Side-chain swaps in a minibinder against a DUF4287 protein

The target is a DUF4287 domain-containing protein from Actinomycetes, and the sequence shown may be just one domain of it. The binder is a helical minibinder of 88 residues.

Target: MSFQAYLDNIETKTGRTPRQLIDEATEQGFDEKTKAGEILTWLSDAYGLGKGHGMAIVHVLKNGDRVGTEPEPLWLDGKASKPGR

Starting binder: KKKKKKKKKKKLSKKELYLLLEEELKEMYELIEEFEEMGAGFISKEDIEEFERLMDKYGEVLVFVDDEEYEKKYLEVFIKMIAALNSP

This is the structural model for those sequences.
């Protein structure tokens, strides 16, 4: 299971794209300096995400659309739009 | 200066919380080593659920510790697990 597959599962579980979750987190006042536990608690309370899936969102919020082990940027704008240009 | 004694030991001290984080990290890295040894084709759903369970345990303790280094370790172990799940 890739990082992208984790993000796709998050969208399935929450009804939100990763970008939407990041935007909502930013509206809460969270940023790359916010403690991961605080973000994870919010994701769990608001969306019922387990901490394992929540860590994928934390990673993107703190580090952007890059994963050190993957050659391609992550797609944040939803599964339906994935074949975008 | 330390005249008062603790009457309640129900709550974990910060030192105990750090020990829990270290123990949980150890368990997660041991599981990652198993995944790397097995190869992605042999990793079961039960194994993935075990990792997710360990992640939840760490996250619950991390909330109380609020430590940047252990937050980084949390992200690191998560990324390493994802890499192990994708190994050929």
């Amino acid at each position: 299971m890739s990082f992208q597959a984790y993000l796709d599962n998050i969208e399935t579980k929450t009804g939100r794209t990763p970008r939407q979750l990041i935007d909502e987190a930013t509206e809460q006042g969270f940023d790359e300096k916010t403690k991961a536990g605080e973000i994870l608690t919010w994701l769990s309370d608001a969306y019922g995400l387990g901490k394992g899936h929540g860590m994928a969102i934390v990673h993107v919020l703190k580090n952007g659309d890059r994963v050190g082990t993957e050659p391609e940027p992550l797609w944040l704008d939803g599964k339906a739009s994935k074949p975008g240009r | 200066k330390k005249k008062k004694k603790k009457k309640k030991k129900k709550k974990l001290s910060k030192k105990e919380l750090y020990l829990l984080l270290e123990e949980e990290l150890k368990e997660m890295y041991e599981l990652i080593e198993e995944f790397e040894e097995m190869g992605a084709g042999f990793i079961s759903k039960e194994d993935i659920e075990e990792f997710e369970r360990l992640m939840d345990k760490y996250g619950e303790v991390l909330v109380f510790v609020d430590d940047e280094e252990y937050e980084k370790k949390y992200l690191e172990v998560f990324i390493k697990m994802i890499a192990a799940l994708n190994s050929p």

The site is largely helical. It includes a nonpolar patch formed by target F3, Y6, L40, M55 and A56, backbone groups around A36 and G52, and the lysines K35, K51 and K62. The starting binder meets it with its second and third helices and the loop between them. Every structure and binding outcome here comes from computational prediction, and none has been measured. Each variant is made from the best design so far, called the incumbent, and compared with it. Swaps always refer to binder residues.

Variant 1 is E60T+E71R. Binder E60 forms a salt bridge with target K51, while E71 rests against target K35 and A36, hydrogen-bonds to the A36 backbone and pairs with K62. The predicted outcome for engagement of the target is a large loss, and the starting design remains the incumbent. No reliable pose emerges. Both swaps take an acid away from a target lysine, and arginine adds a like charge, so electrostatics is a probable cause.

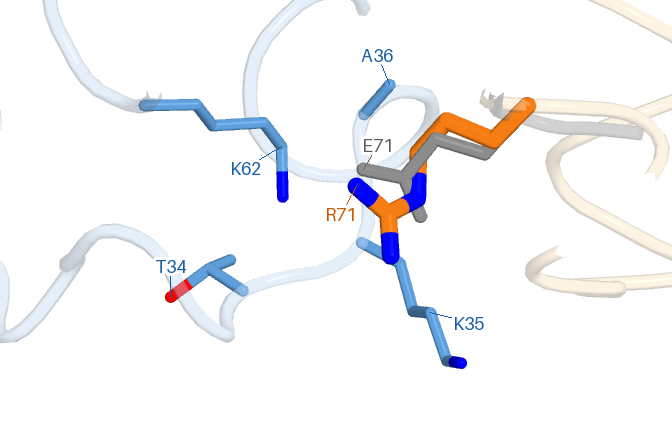
E71R overlaid on the earlier design's pose near target K35, A36 and K62, with the old side chain gray, the new one orange and target residues blue. The close-ups each come from a single predicted structure, whose polar contacts are dashed; a bond that most other predictions lack is treated as absent in the text.

Variant 2 is L62F+I82F. Binder L62 only grazes target A36 and G37, and I82 lies against target S2, F3 and Y6. With these swaps the model shows tighter binding, and both are carried forward. F62 packs against target A36 and L40, and F82 keeps the partners of the isoleucine. Binder V63 gains target L40 and K51, and D66 hydrogen-bonds to the target G37 backbone, although some contacts lapse, including the hydrogen bond from binder E52 to target Y6. The larger rings plausibly fill nonpolar space better, but their separate contributions are unknown.

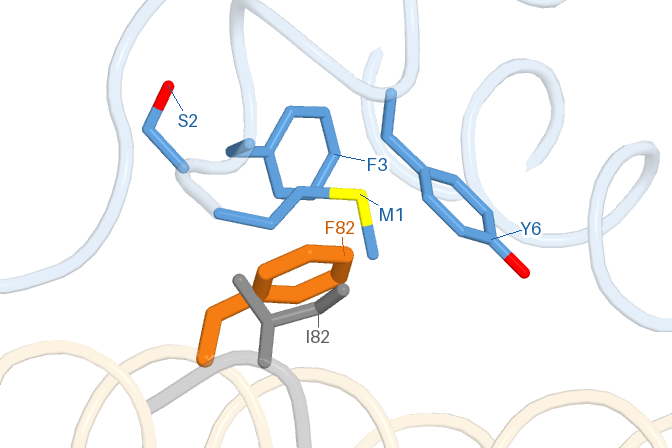
I82F beside target M1, S2, F3 and Y6.

Variant 3 is I48L+F62Y. Binder I48 sits at the limit of contact with target M1, and F62 covers target A36 and L40. The modelled complex appears less stable than the incumbent, and the swaps are dropped. L48 now packs against target M1, but Y62 retains only A36, and binder D66 no longer rests on target G37. The added hydroxyl may be a poor fit beside the nonpolar L40, though an effect of I48L cannot be excluded.

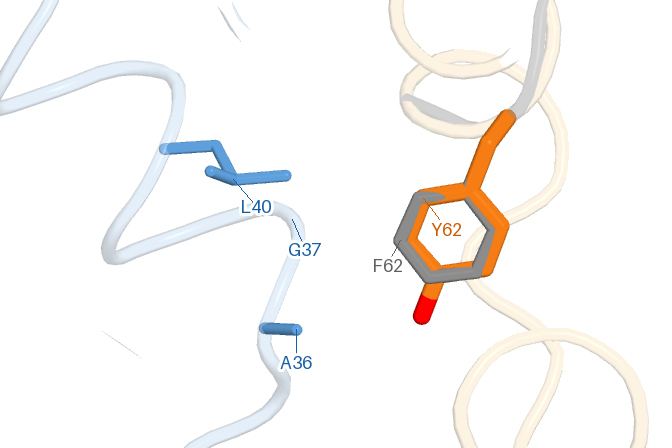
F62Y beside target A36, G37 and L40.

Variant 4 is E60Y+F78V. Binder E60 lies along target K51 and pairs with its charge, and F78 sits among target F3, Y6, M55 and A56. The computed binding call is a large loss, so the incumbent stands. Y60 still touches the lysine but cannot form a salt bridge. V78 only brushes target F3 and M55, and binder I79 loses target F3. Valine is probably too short to fill this nonpolar patch, and the missing charge pair may compound the damage.

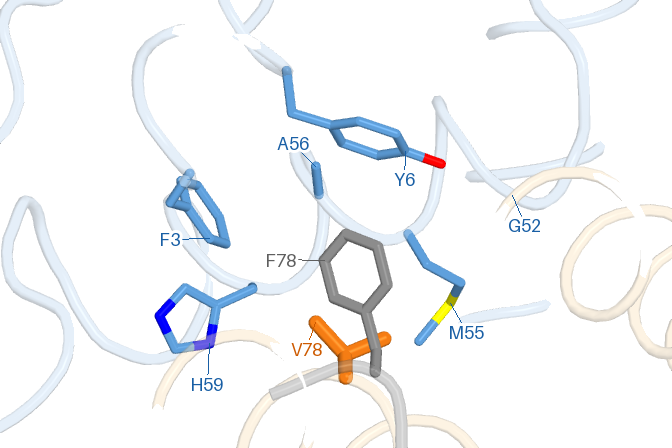
F78V among target F3, Y6, M55 and A56.

Variant 5 is E60L+I79T. Binder E60 is the partner of target K51, and I79 contacts target F3 and V67. The pair is predicted to yield a much looser binder and is discarded. The model cannot place the binder with confidence. Leucine offers the lysine no countercharge, and threonine puts a smaller, polar group on a nonpolar surface. Every replacement of the acid at position 60 so far accompanies a large drop, which suggests that its charge matters, although each has come with a second swap.

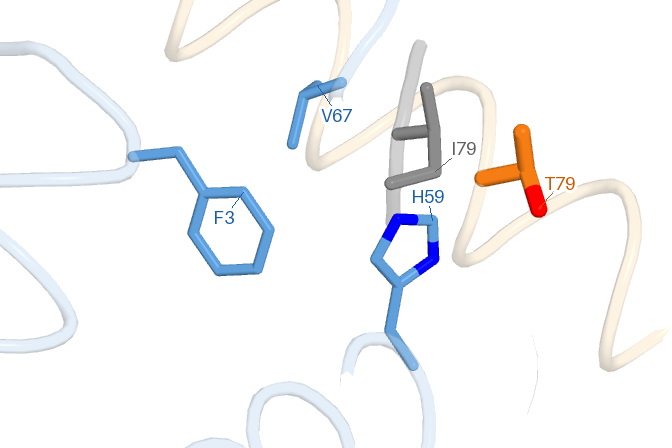
I79T near target F3, H59 and V67.

Variant 6 is D56Y+E71R. Binder D56 hydrogen-bonds to the backbone of target G52, and E71 holds both the target A36 backbone and K62. The predicted effect on engagement is a severe loss, and neither swap is kept. There is no dependable pose to inspect. Tyrosine is probably too bulky to reproduce the close approach of aspartate to the backbone, and arginine again brings positive charge toward target K62. Either could be enough.

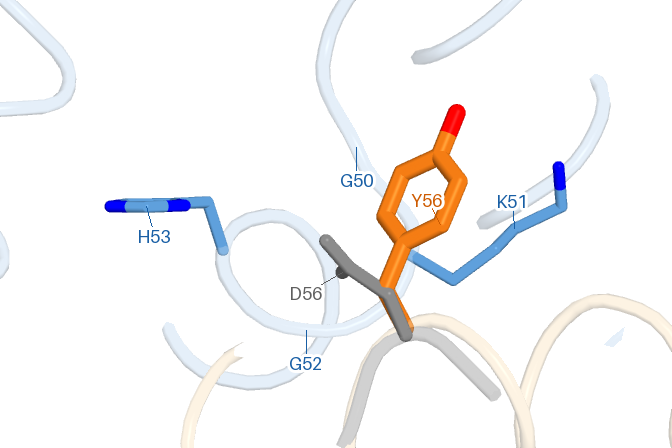
D56Y overlaid on the earlier design's pose near target G50, K51, G52 and H53.

Variant 7 is F51M+E71D. Binder F51 has no persistent target contact, whereas E71 spans target A36 and K62. When these swaps are introduced, modelled binding becomes far looser, and the incumbent is retained. M51 merely grazes target Y6. D71 packs against target K35 and A36 and keeps the backbone hydrogen bond, but the salt bridge to K62 is gone. Binder E60 and D66 also lose some packing. Aspartate is one methylene shorter than glutamate, so position 71 may need reach as well as charge, though F51M could contribute.

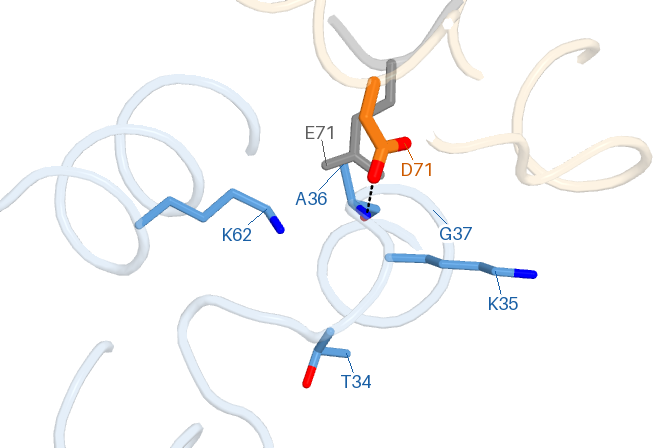
E71D near target K35, A36, G37 and K62.

Variant 8 is E52V+F82W. Binder E52 lies against target Y6, and F82 against target S2, F3 and Y6. The predicted complex appears less stable than the incumbent, which stays in place. V52 still touches target Y6, and W82 adds M1 to the earlier partners, while binder I79 loses target F3. These contacts do not clearly explain the decline. The larger indole may crowd its neighbors, or the branched valine may suit a helix poorly.

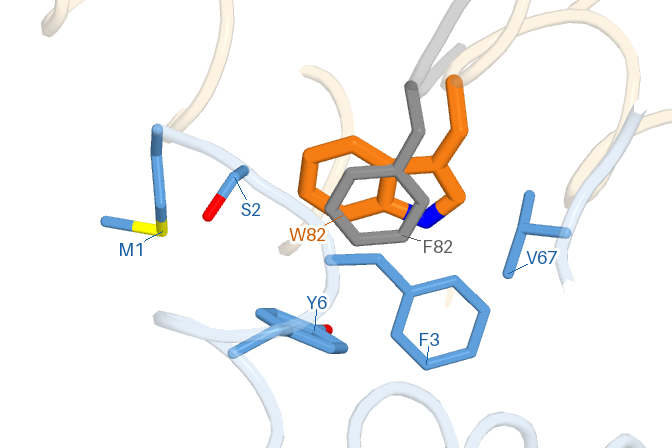
F82W beside target M1, S2, F3 and Y6.

Variant 9 is E60D+V77A. Binder E60 packs along target K51 and forms a salt bridge with it, and V77 makes no lasting target contact. The computed call is a gain, and this variant becomes the incumbent. D60 keeps the salt bridge without the packing, and A77 stays off the interface. Binder D66 adds a hydrogen bond to the target E38 backbone and F51 reaches target M1, while binder M55 loses target G52. The shorter acid may hold the lysine with less flexibility, or alanine may stabilize the third helix. The result supports the idea that position 60 needs charge more than length.

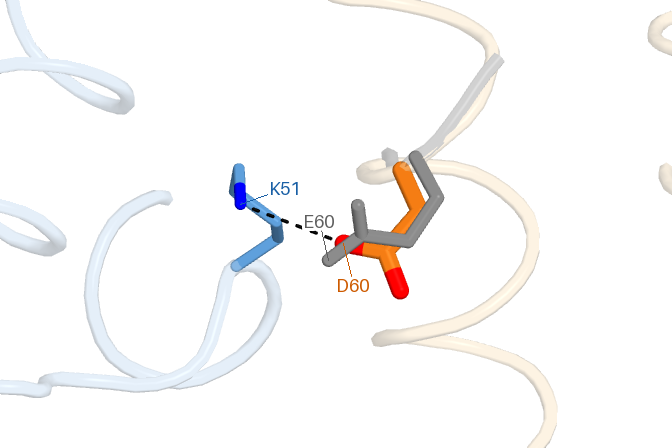
E60D facing target K51.

Variant 10 is E68D+I79L. Binder E68 has no regular partner on the target, and I79 rests on target F3. The swaps yield a looser binder in the prediction and are not retained. D68 forms a new salt bridge with target K35, and L79 touches V67 in place of F3. However, binder D66 loses its packing on target G37 and its hydrogen bond to the E38 backbone. A new charge pair at an exposed edge may not repay a weaker hold by the neighboring loop.

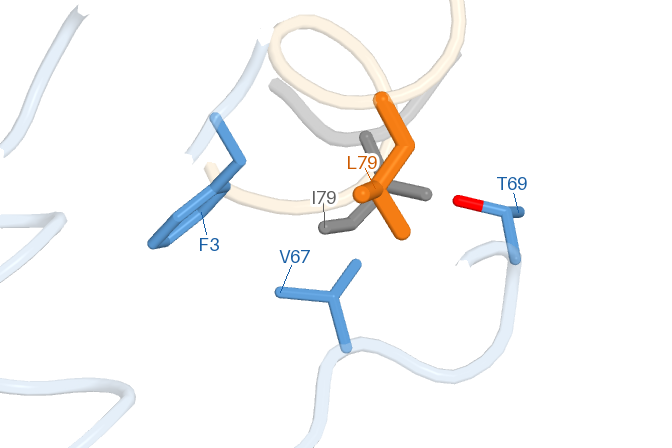
I79L near target F3, V67 and T69.

Variant 11 is D56E+I79D. Binder D56 hydrogen-bonds to the backbone of target K51 and G52, and I79 contacts target F3. The predicted outcome for engagement is a loss, leaving the incumbent unchanged. E56 preserves the backbone bonds and also touches target G50. D79 leaves target F3 to pack against and hydrogen-bond with H59, and binder F51 loses contact with target Y6. Placing a charge beside the nonpolar patch probably costs more than the new bond returns, though the longer acid at 56 may also play a part.

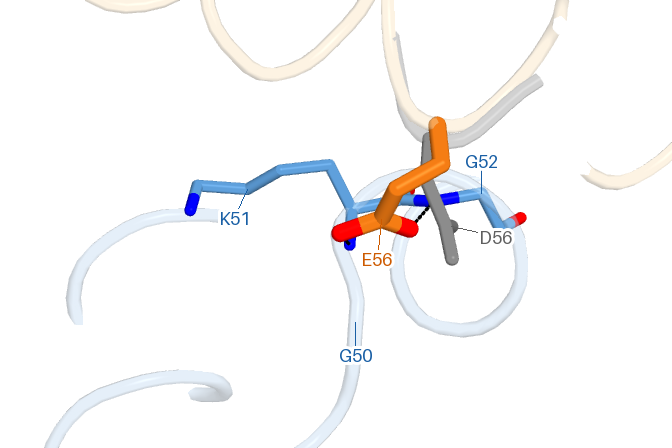
D56E beside target G50, K51 and G52.

Variant 12 is E52L+F78M. Binder E52 lies on target Y6, and F78 on target F3, Y6 and A56. With the pair introduced, the model predicts tighter binding, and both swaps join the incumbent. L52 covers target M1 and Y6, which binder F51 now leaves. M78 packs against target F3, M55 and A56, and the binder's own M55 regains target G52. Leucine plausibly suits the face of the tyrosine better than an acid does, and methionine, unlike valine, is long and flexible enough to fill the patch. The credit cannot be divided between them.

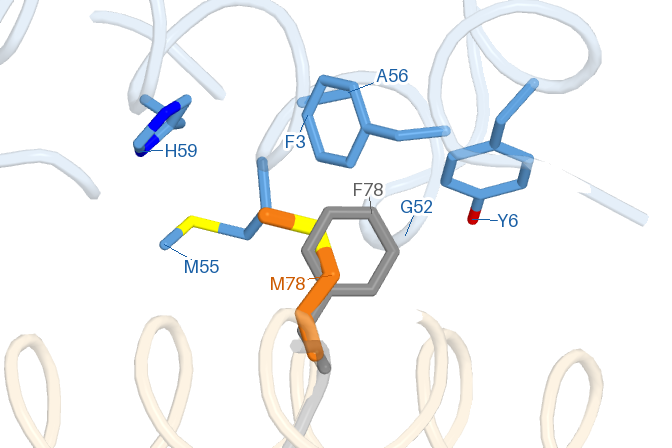
F78M among target F3, Y6, M55 and A56.

Variant 13 is E27Q+K57E. Neither binder E27, in the first helix, nor K57, in the second, is in sustained contact with the target. The computed complex appears far less stable than the incumbent, and the swaps are set aside. No trustworthy pose is found, and the interface contacts offer no explanation. Altered charge interactions within the binder are one possibility.

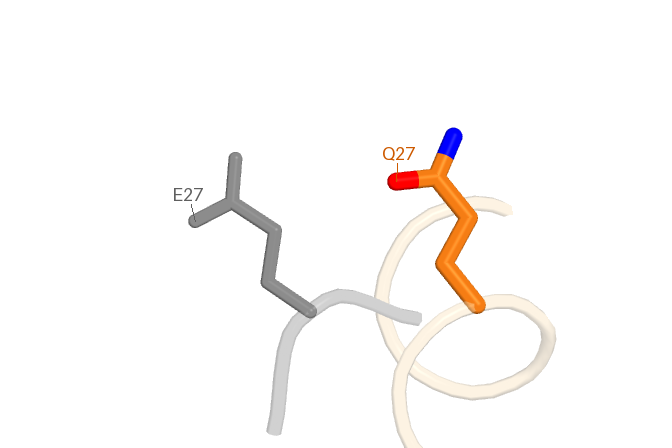
E27Q overlaid on the earlier design's pose, with no target residue near enough to draw.

Variant 14 is D66N+E71N. Binder D66 rests on target K35 and G37 and hydrogen-bonds to the G37 and E38 backbone, while E71 engages target A36 and K62. The predicted binding call is a heavy loss, and the incumbent stays. The binder has no well-defined placement. Amides can still hydrogen-bond, but they accept backbone NH groups less strongly than carboxylates and cannot form salt bridges. This lysine-flanked region therefore seems to call for negative charge at one or both positions.

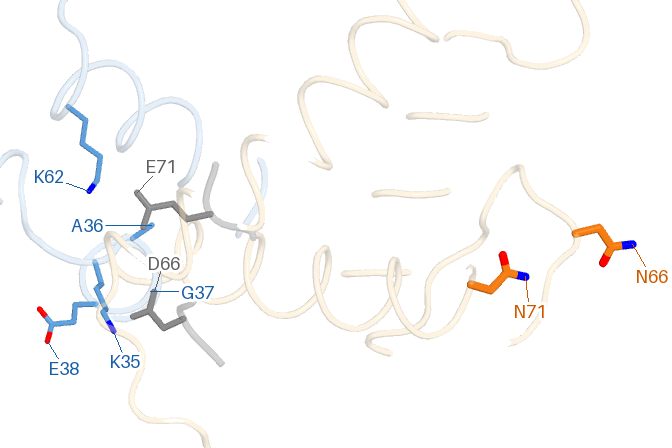
D66N+E71N overlaid on the earlier design's pose near target K35, A36, G37, E38 and K62.

Variant 15 is L19K+D47E. Binder L19, in the first helix, and D47, in the second, both lack stable target contacts. The swaps yield a binder predicted to be about equivalent to the incumbent and are not carried forward. The new side chains also stay clear of the target, and the only added contact is between binder I79 and target F3. These positions appear to tolerate the changes, presumably because they lie outside the interface.

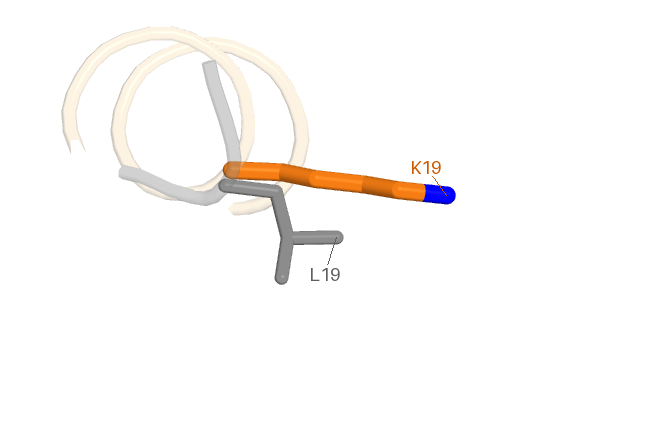
L19K, with no target residue close enough to be shown.

Variant 16 is D66L+A83H. Binder D66 ties the loop to the backbone of target G37 and E38, and A83 has no consistent target contact. The modelled outcome for engagement is a large loss, so both swaps are dropped. The pose is too uncertain to give contacts. A leucine side chain cannot accept hydrogen bonds, making loss of the loop anchor the likelier cause, although the bulkier histidine is not tested alone.

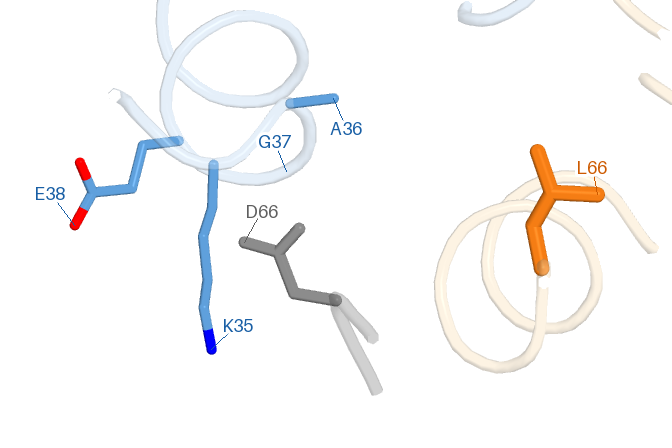
D66L overlaid on the earlier design's pose near target K35, A36, G37 and E38.

Variant 17 is F62D+Y74K. Binder F62 packs against target A36 and L40, and Y74 against target M55. If both swaps are made, the prediction is much looser binding, and the incumbent holds. The model settles on no credible arrangement. Each swap replaces an aromatic ring on a nonpolar surface with a charged group, which probably sacrifices packing and is costly to remove from water.

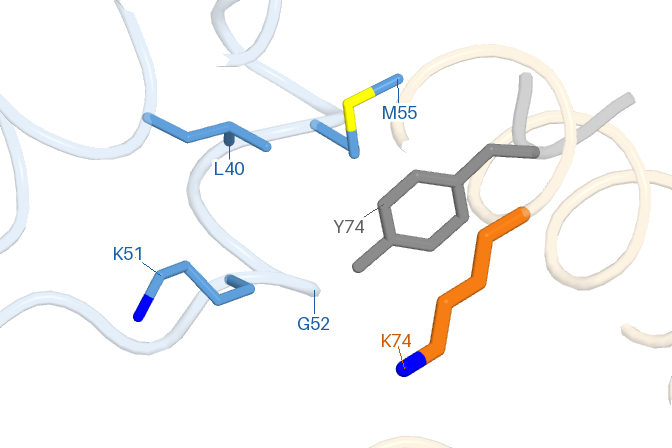
Y74K overlaid on the earlier design's pose near target L40, K51, G52 and M55.

Variant 18 is I79L+N86D. In the incumbent, binder I79 touches target H59 and V67, and N86 rests on target S2 and hydrogen-bonds to E70. The predicted complex appears about as stable as the incumbent, which is kept. L79 retains only target H59, and D86 has no lasting contact, perhaps because target E70 repels it. The contacts given up seem to matter little. This tolerance of leucine also points toward E68D as the cause of the decline in variant 10, although the backgrounds differ.

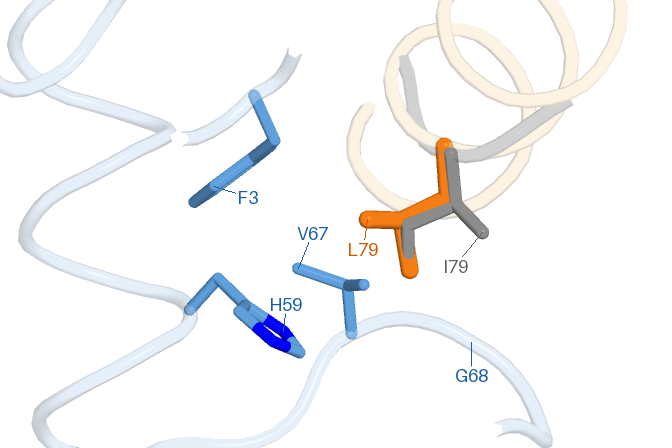
I79L near target F3, H59 and V67.

Variant 19 is L52H+A83Q. Binder L52 covers target M1 and Y6, and A83 makes no steady contribution to the interface. The computed call is a loss, and the swaps are not adopted. H52 packs against and hydrogen-bonds to target Y6 but gives up M1, which binder L85 now touches. Q83 stays out of contact. The hydrogen bond probably does not compensate for the nonpolar coverage that leucine provides.

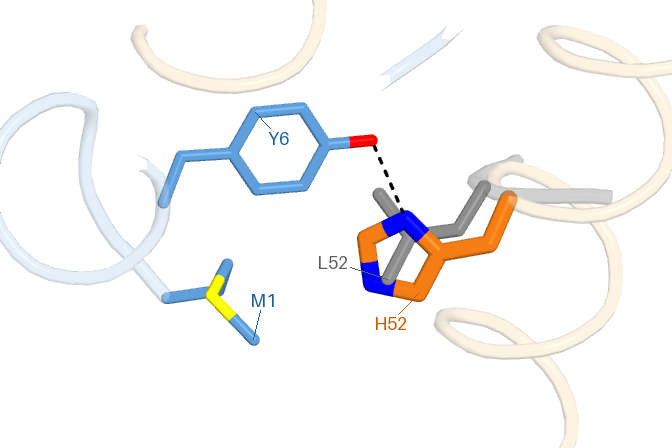
L52H beside target M1 and Y6.

The best design overall is variant 12, which carries E52L+E60D+L62F+V77A+F78M+I82F relative to the start. It is predicted to bind far better than the starting design, and its interface is modelled with confidence.

Final binder: KKKKKKKKKKKLSKKELYLLLEEELKEMYELIEEFEEMGAGFISKEDIEEFLRLMDKYGDVFVFVDDEEYEKKYLEAMIKMFAALNSP

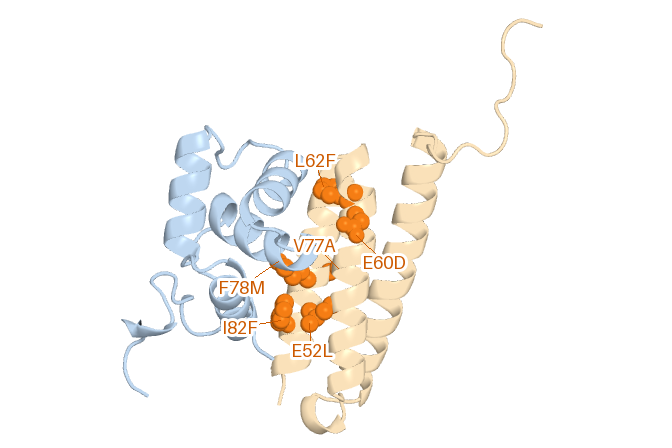
The whole final complex, with the target pale blue, the binder pale orange and the side chains that differ from the start as orange spheres.

For this target, the predictions favor a nonpolar center with acids at its edge, though paired swaps leave each position's role an inference. The favored center has binder L52 on target M1 and Y6, a long hydrophobic side chain such as M78 on target F3, M55 and A56, and F82 over the target's N-terminal residues. Binder F62 and V63 cover target L40, Y74 and L75 cover target M55, and isoleucine or leucine at 79 lies near target H59. At the edge, the models favor aspartate at binder 56 for the target K51 and G52 backbone, an acid at 60 for K51, aspartate at 66 for the G37 and E38 backbone, and glutamate at 71 to reach both A36 and K62.

The predictions disfavor neutralizing these acids, shortening or reversing the one at 71, and shrinking 78 to valine. Polar or charged groups at 62, 74 and 79 also accompany predicted losses, as do tryptophan at 82 and valine or histidine at 52. An added salt bridge or hydrogen bond does not by itself improve predicted binding, and even swaps away from the interface, such as E27Q+K57E, can undo the modelled complex.